# An antibody Fv against a DUF3343 domain

The target was a DUF3343 domain-containing protein from Actinomycetota, possibly one domain of a longer chain.

Target sequence: MNESNCYVILFDSTHQALSGEKALKEGGIKHAVINTPREFSVDCGISLRVEPHLKDDAVSALDAGGVMHAGVEPYRSRWK

The binder was an antibody Fv, with its heavy chain (HC) and light chain (LC) each numbered sequentially.

Starting sequences: VH: QVQLQQSGAEVKKPGESLKISCEASGYTDTRRFFGWVRQMPGKGLEWMGIIGLLESLTRYSPPFQGQVTITADRSITTAYLEWSSLKASDTAMYYCARLLILDGMITFDPWGQGTLVTVSS VL: DIQMTQSPDSLAVSLGERATINCESSQTLLRSDTGVNRLAWYQQKPGQPPKLLISWASTRASGVPDRFSGSGSGTSFTLTISSLQAEDVAVYYCQQSMQGPITFGQGTRLEIK

Backbone model:
């Protein structure tokens, strides 16, 4: 059974995703911009990936910046 | 070390505009969120809102939405708090503070020295 | 919104004695997945800006004397000063960051008896 190794922050629009990236930068939260994995049913093809220990900080930065998101999901990324 | 220097005390009349400032210095940290906090005379602390200095992302506490404007000038690492038309009820001490986001907790550290705003006829 | 209620509103304590300040939240501040309480304490001495004392309910900030301790979990938290010093005269505030908007308790004024 494959375990997750990251979290993916999902968005409903490109505007939200770009604002999310800016919020993570403002908060100093390490992240990657990725194509939304196919298994997630959202309208936006852009998502943010964070390491597990940064998940709560990332959500806090989004909240601080007033950025809406469509969910935060565990995921297994093959890229390192 | 990050230091926050606020603009000086203000004495104003109702209906006048005002813009106060908070300049960050000593900065090597990538964390650029700053908040404004109001303290009315003899009262507690009220979170007014937050701004990111680089991207000007803002979030207001609901009672302050539409009542004040928070802006920033990234070229001089300065945040601003602005009223278009002051009321006597705006009389208060106004603090700026840096937001630290660490291990799921948001805290305010450091704080500026405060700007006393007095609005009276 | 999460309401933060402190008790008492004020107290007077003799030098060297223990001071206890309580903070209650209207909703849990405990993250079940991490076991972390999203509560902070601040000290505001007369004429000064607030200063961070404690994060995560119980972790002292750098430079804070060990006579200050925080405890509690979920919805009920306590700040304790084990041996009151003259320089501890201040108003103390609790603050939550479990849910936006960020909210503070109304403050507890501590004086020398």
């Amino acid at each position: 059974m494959n375990e997750s190794n990251c979290y993916v922050i999902l968005f409903d629009s490109t505007h939200q995703a770009l604002s999310g990236e800016k919020a993570l930068k403002e908060g100093g939260i390490k992240h990657a911009v990725i194509n939304t994995p196919r298994e997630f049913s959202v309208d936006c093809g852009i998502s943010l990936r964070v390491e597990p220990h940064l998940k709560d900080d990332a959500v806090s930065a989004l909240d601080a910046g007033g950025v809406m998101h469509a969910g935060v999901e565990p995921y297994r990324s093959r890229w390192k | 070390q990050v230091q926050l220097q606020q603009s000086g005390a203000e004495v104003k009349k109702p209906g006048e505009s005002l813009k106060i400032s908070c300049e960050a210095s000593g900065y090597t940290d990538t964390r650029r969120f700053f908040g404004w906090v109001r303290q009315m005379p003899g009262k507690g602390l009220e979170w007014m809102g937050i701004i990111g200095l680089l991207e000007s992302l803002t979030r207001y506490s609901p009672p302050f939405q539409g009542q004040v404007t928070i802006t920033a000038d990234r070229s001089i690492t300065t945040a601003y708090l602005e009223w278009s038309s002051l009321k006597a009820s705006d009389t208060a001490m106004y603090y700026c503070a840096r937001l630290l986001i660490l291990d799921g907790m948001i805290t305010f550290d450091p704080w500026g020295q405060g700007t006393l705003v007095t609005v009276s006829s | 919104d999460i309401q933060m209620t402190q008790s008492p509103d004020s107290l007077a304590v003799s030098l060297g004695e223990r001071a206890t300040i309580n903070c209650e939240s209207s909703q849990t501040l405990l993250r079940s997945d991490t076991g972390v309480n999203r509560l902070a304490w601040y000290q505001q001495k007369p004429g000064q800006p607030p200063k961070l004392l404690i994060s995560w309910a119980s972790t002292r900030a750098s430079g804070v004397p060990d006579r200050f301790s925080g405890s509690g979990s979920g919805t009920s938290f306590t700040l304790t000063i084990s041996s009151l010093q003259a320089e501890d005269v201040a108003v103390y505030y609790c603050q939550q960051s479990m849910q936006g908007p960020i909210t503070f308790g109304q403050g507890t004024r501590l004086e020398i008896k």

The site spanned two helical stretches of the target, Ser19 to Gly27 and Lys55 to Gly65, and the loops following them. HC loops met Glu26 and a patch of alanines and glycines, while charged LC residues faced Lys55 and Asp56.

All structures and effects here came from computational predictions, and none was measured. Each design was compared with the baseline, the best sequence up to that point.

## HC T58L and LC D33W

In the HC T58L and LC D33W variant, the predicted hold on the target was far weaker, and no reliable pose emerged. HC Thr58 had only grazed target Gly65, but LC Asp33 had formed a salt bridge with target Lys55. Tryptophan is bulky and uncharged, so losing that pairing plausibly contributed.

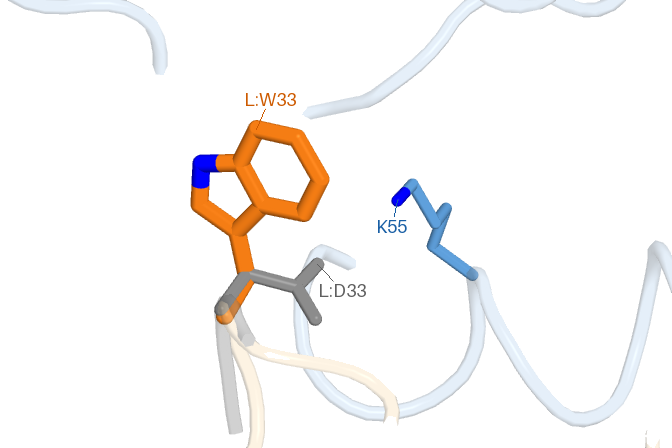
LC D33W near target Lys55, overlaid on the baseline pose, with the old side chain gray, the new one orange and target residues blue. Each close-up shows one of several predicted models, with close polar atoms joined by dashes; the text follows the consensus of the predictions, so the two can differ.

## HC L57Y and LC R38L

Following HC L57Y and LC R38L, the binder was expected to bind much less tightly. HC Leu57 had rested against target Ala23, and LC Arg38 had paired with target Asp56. The variant could not be placed with confidence, and either crowding by tyrosine or loss of the positive charge might have been responsible.

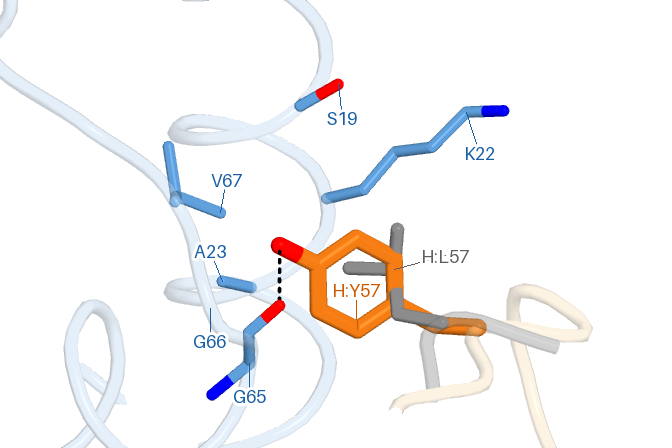
HC L57Y beside target Lys22, Ala23 and Gly65.

## HC F33L and L54N

The computed affinity of the HC F33L and L54N variant came out about even, and the baseline stayed. HC Phe33 had covered target Ala23, Glu26, Gly27, Ala61, Ala64 and Gly65, whereas leucine reached only Glu26 and Gly27. HC Asn54 kept the hydrogen bond to Glu26, which came from the backbone and needed no particular side chain.

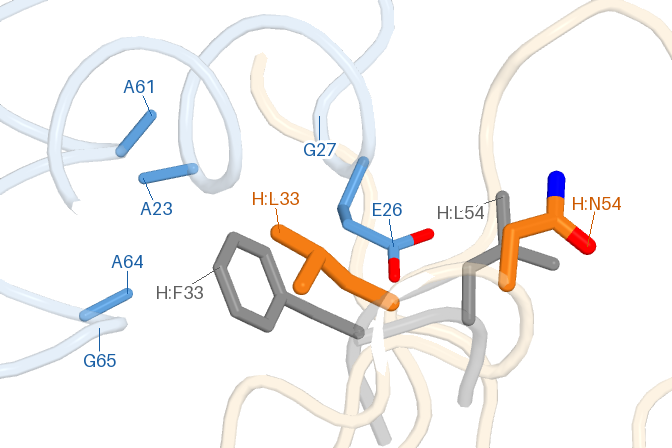
HC F33L and L54N around target Glu26, Gly27 and Ala64.

## HC I50V and LC R31K

With HC I50V and LC R31K in place, the target was predicted to be engaged better, and this design became the baseline. The shorter HC Val50 only brushed target Ala64, where isoleucine had packed. LC Lys31, like arginine, formed a salt bridge with target Asp56 while lying near the like-charged Lys55. These contacts did not explain the gain.

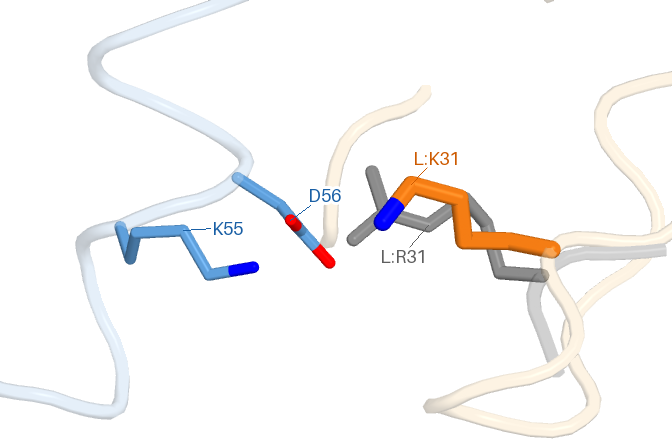
LC R31K beside target Lys55 and Asp56.

## HC T30Q and F33P

The modelled consequence of HC T30Q and F33P was greatly weakened binding, with no dependable pose. HC Thr30 had merely skirted target Lys25 to Gly28, while HC Phe33 had lain across the alanine and glycine patch. Proline offers less surface and constrains the backbone, making it the likelier cause.

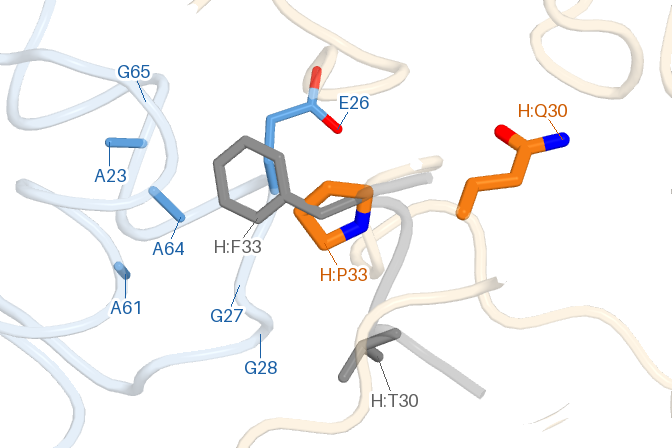
HC T30Q and F33P, overlaid on the baseline pose, near target Glu26, Gly28 and Ala64.

## HC L57N and G104K

The HC L57N and G104K variant was predicted to associate far less readily. HC Leu57 had packed against target Lys22, Ala23, Gly65 and Val67, but polar asparagine retained only Gly65. HC Lys104 kept glycine's backbone hydrogen bond to target Asp57, lost the one to Ser60 and reached the backbone of target His53. HC Arg59 also lost its salt bridge with target Asp63. A new bridge from HC Glu55 to Lys22 apparently could not compensate.

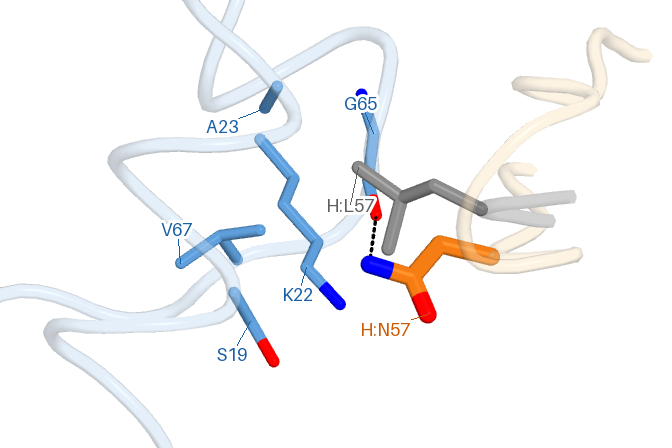
HC L57N beside target Lys22, Ala23, Gly65 and Val67.

## HC R31Y and R32K

In the HC R31Y and R32K variant, the computed hold on the target was essentially unchanged, so neither substitution was kept. HC Tyr31, like arginine, made only glancing contact around target Glu26 and Gly27. HC Lys32 preserved the backbone-to-backbone hydrogen bond with Glu26 and added packing there. Peripheral and main-chain contacts seemed to leave room for different side chains.

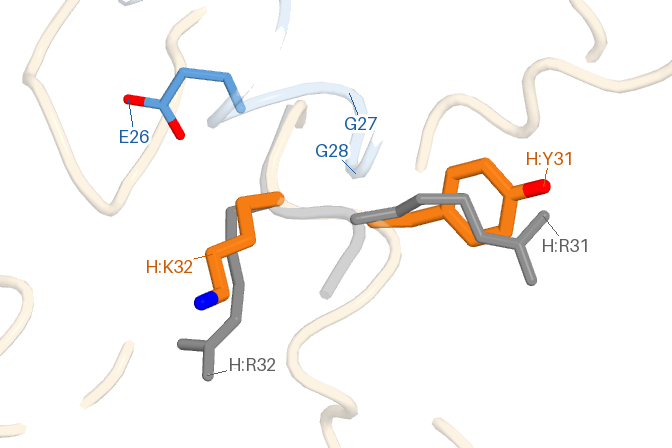
HC R31Y and R32K near target Glu26, Gly27 and Gly28.

## HC R31I and G52I

Following HC R31I and G52I, predicted binding was much looser, and the pose became uncertain. Both original residues had lain at the fringe of target Glu26. Since HC position 31 had accepted tyrosine, suspicion fell on HC Gly52, where a branched side chain could crowd the interface or distort the loop.

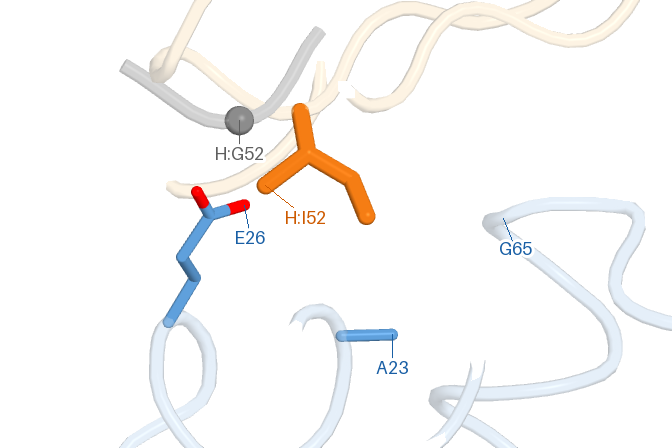
HC G52I near target Ala23, Glu26 and Gly65.

## HC L57N and LC K31N

The predicted affinity of the HC L57N and LC K31N variant came out behind the baseline. HC Asn57 touched target Gly65 and hydrogen-bonded to its backbone, but again gave up leucine's wider packing. LC Asn31 replaced the salt bridge to target Asp56 with a neutral hydrogen bond. The decline was milder than when L57N accompanied G104K, suggesting that HC Lys104 had added to that earlier loss.

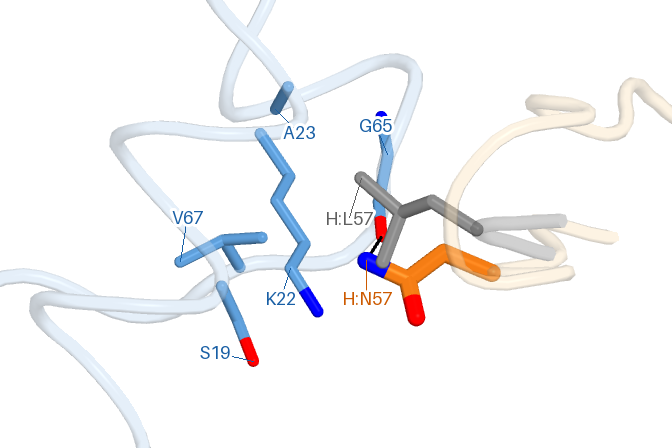
HC L57N near target Ser19, Ala23 and Gly65.

## HC I106L and LC D33L

With HC I106L and LC D33L in place, the target was engaged less well in the model. HC Leu106 packed against target Ser60 just as isoleucine had. LC Leu33 lost the salt bridge with target Lys55 and found no lasting contact instead. Removal of the carboxylate was therefore the more plausible cause.

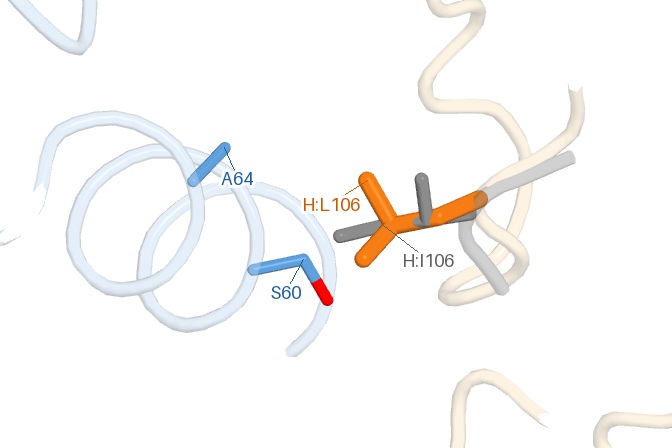
HC I106L beside target Ser60 and Ala64.

## HC G52L and I106V

The expected consequence of HC G52L and I106V was sharply weakened binding, without a trustworthy pose. Valine shortened the side chain that had met target Ser60, and leucine added bulk where HC Gly52 had approached target Glu26. Together with the G52I design, this suggested little room at position 52, although neither substitution there was tested alone.

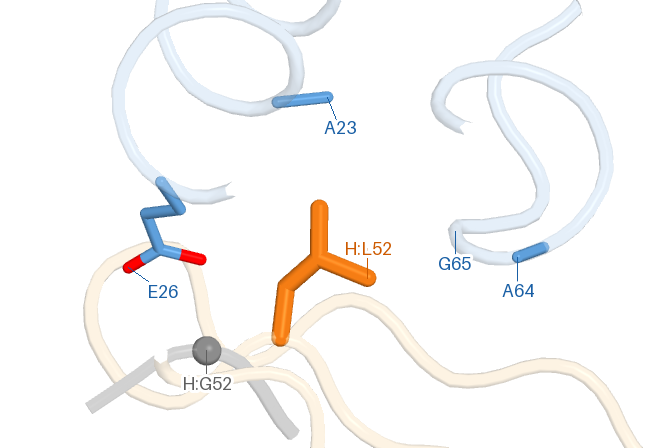
HC G52L near target Ala23, Glu26 and Ala64.

## HC I101K and I106T

The HC I101K and I106T variant was computed to associate far less readily, and no convincing complex resulted. HC Ile101 had packed against target Asp57, Ser60 and Ala61, and HC Ile106 against Ser60. Both replacements were more polar and probably suited this helix face poorly, even with acidic Asp57 near the lysine.

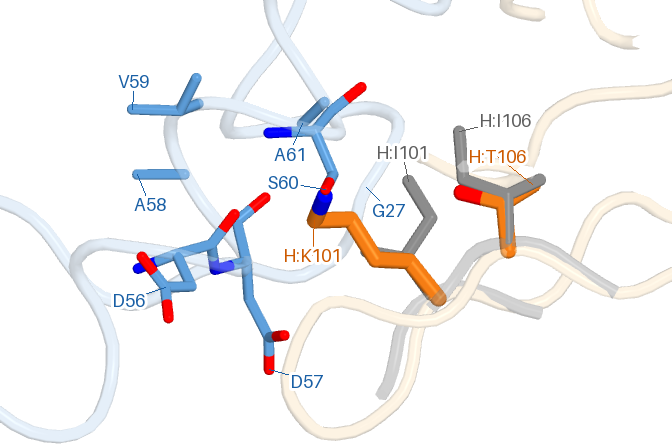
HC I101K and I106T, overlaid on the baseline pose, near target Asp57, Ser60 and Ala61.

## HC E55F and I106L

In the HC E55F and I106L variant, the predicted hold on the target was stronger, and both substitutions entered the baseline. HC Phe55 kept the backbone hydrogen bond to target Glu26 and extended its packing from Lys22 and Glu26 to Lys25. An aromatic ring can lie along the hydrocarbon stems of lysines, and this one also removed a negative charge beside Glu26. HC Leu106 still met target Ser60, so phenylalanine was the likelier contributor. The gain came despite loss of the bridge between LC Lys31 and target Asp56.

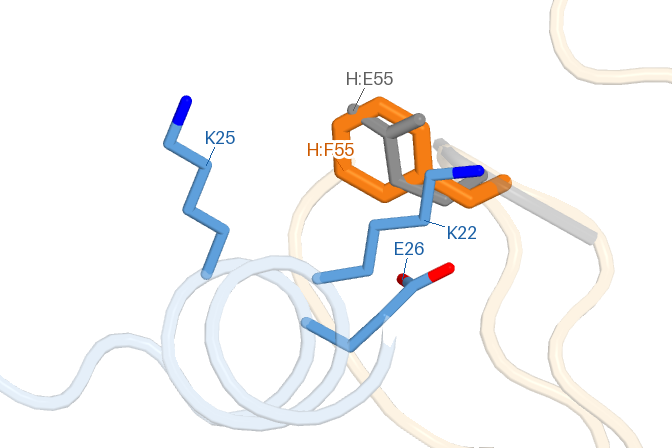
HC E55F beside target Lys22, Lys25 and Glu26.

## HC F33R and I101M

Following HC F33R and I101M, the binder was expected to bind far less tightly. HC Met101 kept isoleucine's contacts and added target Ile29, but HC Arg33 retained only target Ala64 from phenylalanine's broad footprint. The backbone hydrogen bonds from HC Arg32, Leu53 and Leu54 to target Glu26 disappeared, although HC Ser56 gained one. A charged group on the nonpolar patch may have displaced these loops.

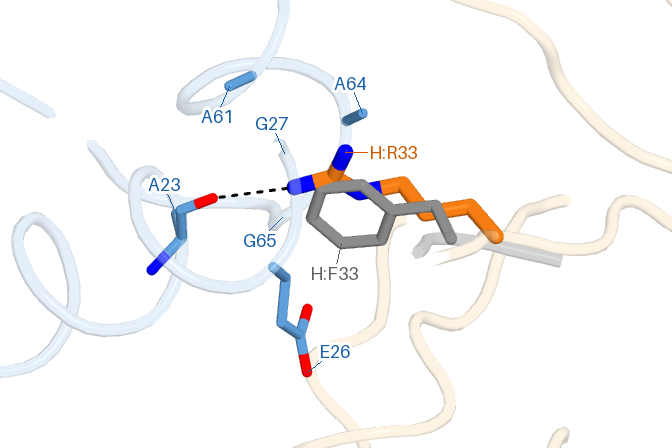
HC F33R near target Glu26, Gly27, Ala61 and Ala64.

## HC L54H and L102Y

The modelled affinity of the HC L54H and L102Y variant came out ahead, making it the baseline. HC His54 kept the backbone hydrogen bond to target Glu26 but lost leucine's packing, and HC Tyr102 still only grazed target Asp57. Elsewhere, HC Arg32 gained packing and a salt bridge with Glu26, and HC Thr30 formed a backbone-to-backbone hydrogen bond with target Gly28, while HC Gly104 lost its bond to Ser60. The benefit thus appeared indirect and could not be assigned to either substitution.

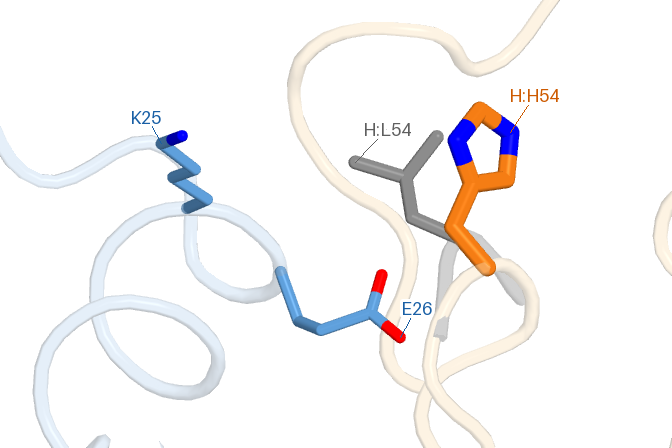
HC L54H beside target Lys25 and Glu26.

## HC F33D and LC T34N

With HC F33D and LC T34N in place, predicted engagement was far poorer, and no pose could be trusted. LC Thr34 had scarcely reached target Asp56. Aspartate at HC position 33 removed the ring from the nonpolar patch and probably brought a negative charge near target Glu26, the more likely source of the loss.

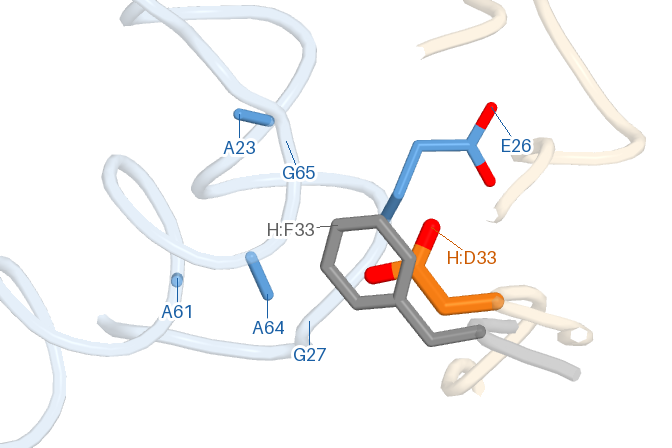
HC F33D near target Glu26, Gly27, Ala61 and Ala64.

## The resulting complex

The best design overall carried HC I50V, L54H, E55F, L102Y and I106L, with LC R31K. It was predicted to bind far better than the starting Fv, through a confidently modelled interface in which LC Lys31 again paired with target Asp56.

Final sequences: VH: QVQLQQSGAEVKKPGESLKISCEASGYTDTRRFFGWVRQMPGKGLEWMGVIGLHFSLTRYSPPFQGQVTITADRSITTAYLEWSSLKASDTAMYYCARLLIYDGMLTFDPWGQGTLVTVSS VL: DIQMTQSPDSLAVSLGERATINCESSQTLLKSDTGVNRLAWYQQKPGQPPKLLISWASTRASGVPDRFSGSGSGTSFTLTISSLQAEDVAVYYCQQSMQGPITFGQGTRLEIK

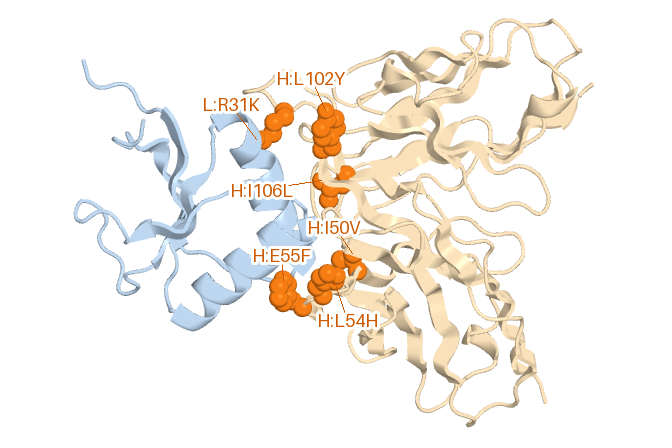
The whole final complex, with the target pale blue, the binder pale orange and side chains differing from the start as orange spheres.

## What the target asked of a binder

The predictions favored nonpolar side chains across the two helices. HC Phe33 covered the alanine and glycine patch, with leucine also tolerated. HC Phe55 lay against target Lys22 and Lys25, HC Leu57 against Ala23 and Gly65, and HC Ile101 and Leu106 against the helix face around Ser60.

Polar contacts surrounded this packing. Target Glu26 drew backbone hydrogen bonds from HC positions 32 and 53 to 55, plus a salt bridge from HC Arg32. Target Asp57 bonded to the backbone of HC Asp103 and Gly104, and HC Arg59 reached the backbone of target Asp63. On the LC, the models favored complementary charges, with Lys31 and Arg38 facing target Asp56 and Asp33 facing Lys55.

The predictions disfavored charge or proline at HC position 33, bulk in place of HC Gly52, lysine in place of HC Gly104, polar residues at HC positions 57, 101 and 106, and removal of the LC charges. Because every design changed two residues together, these preferences remained inferences about the individual positions.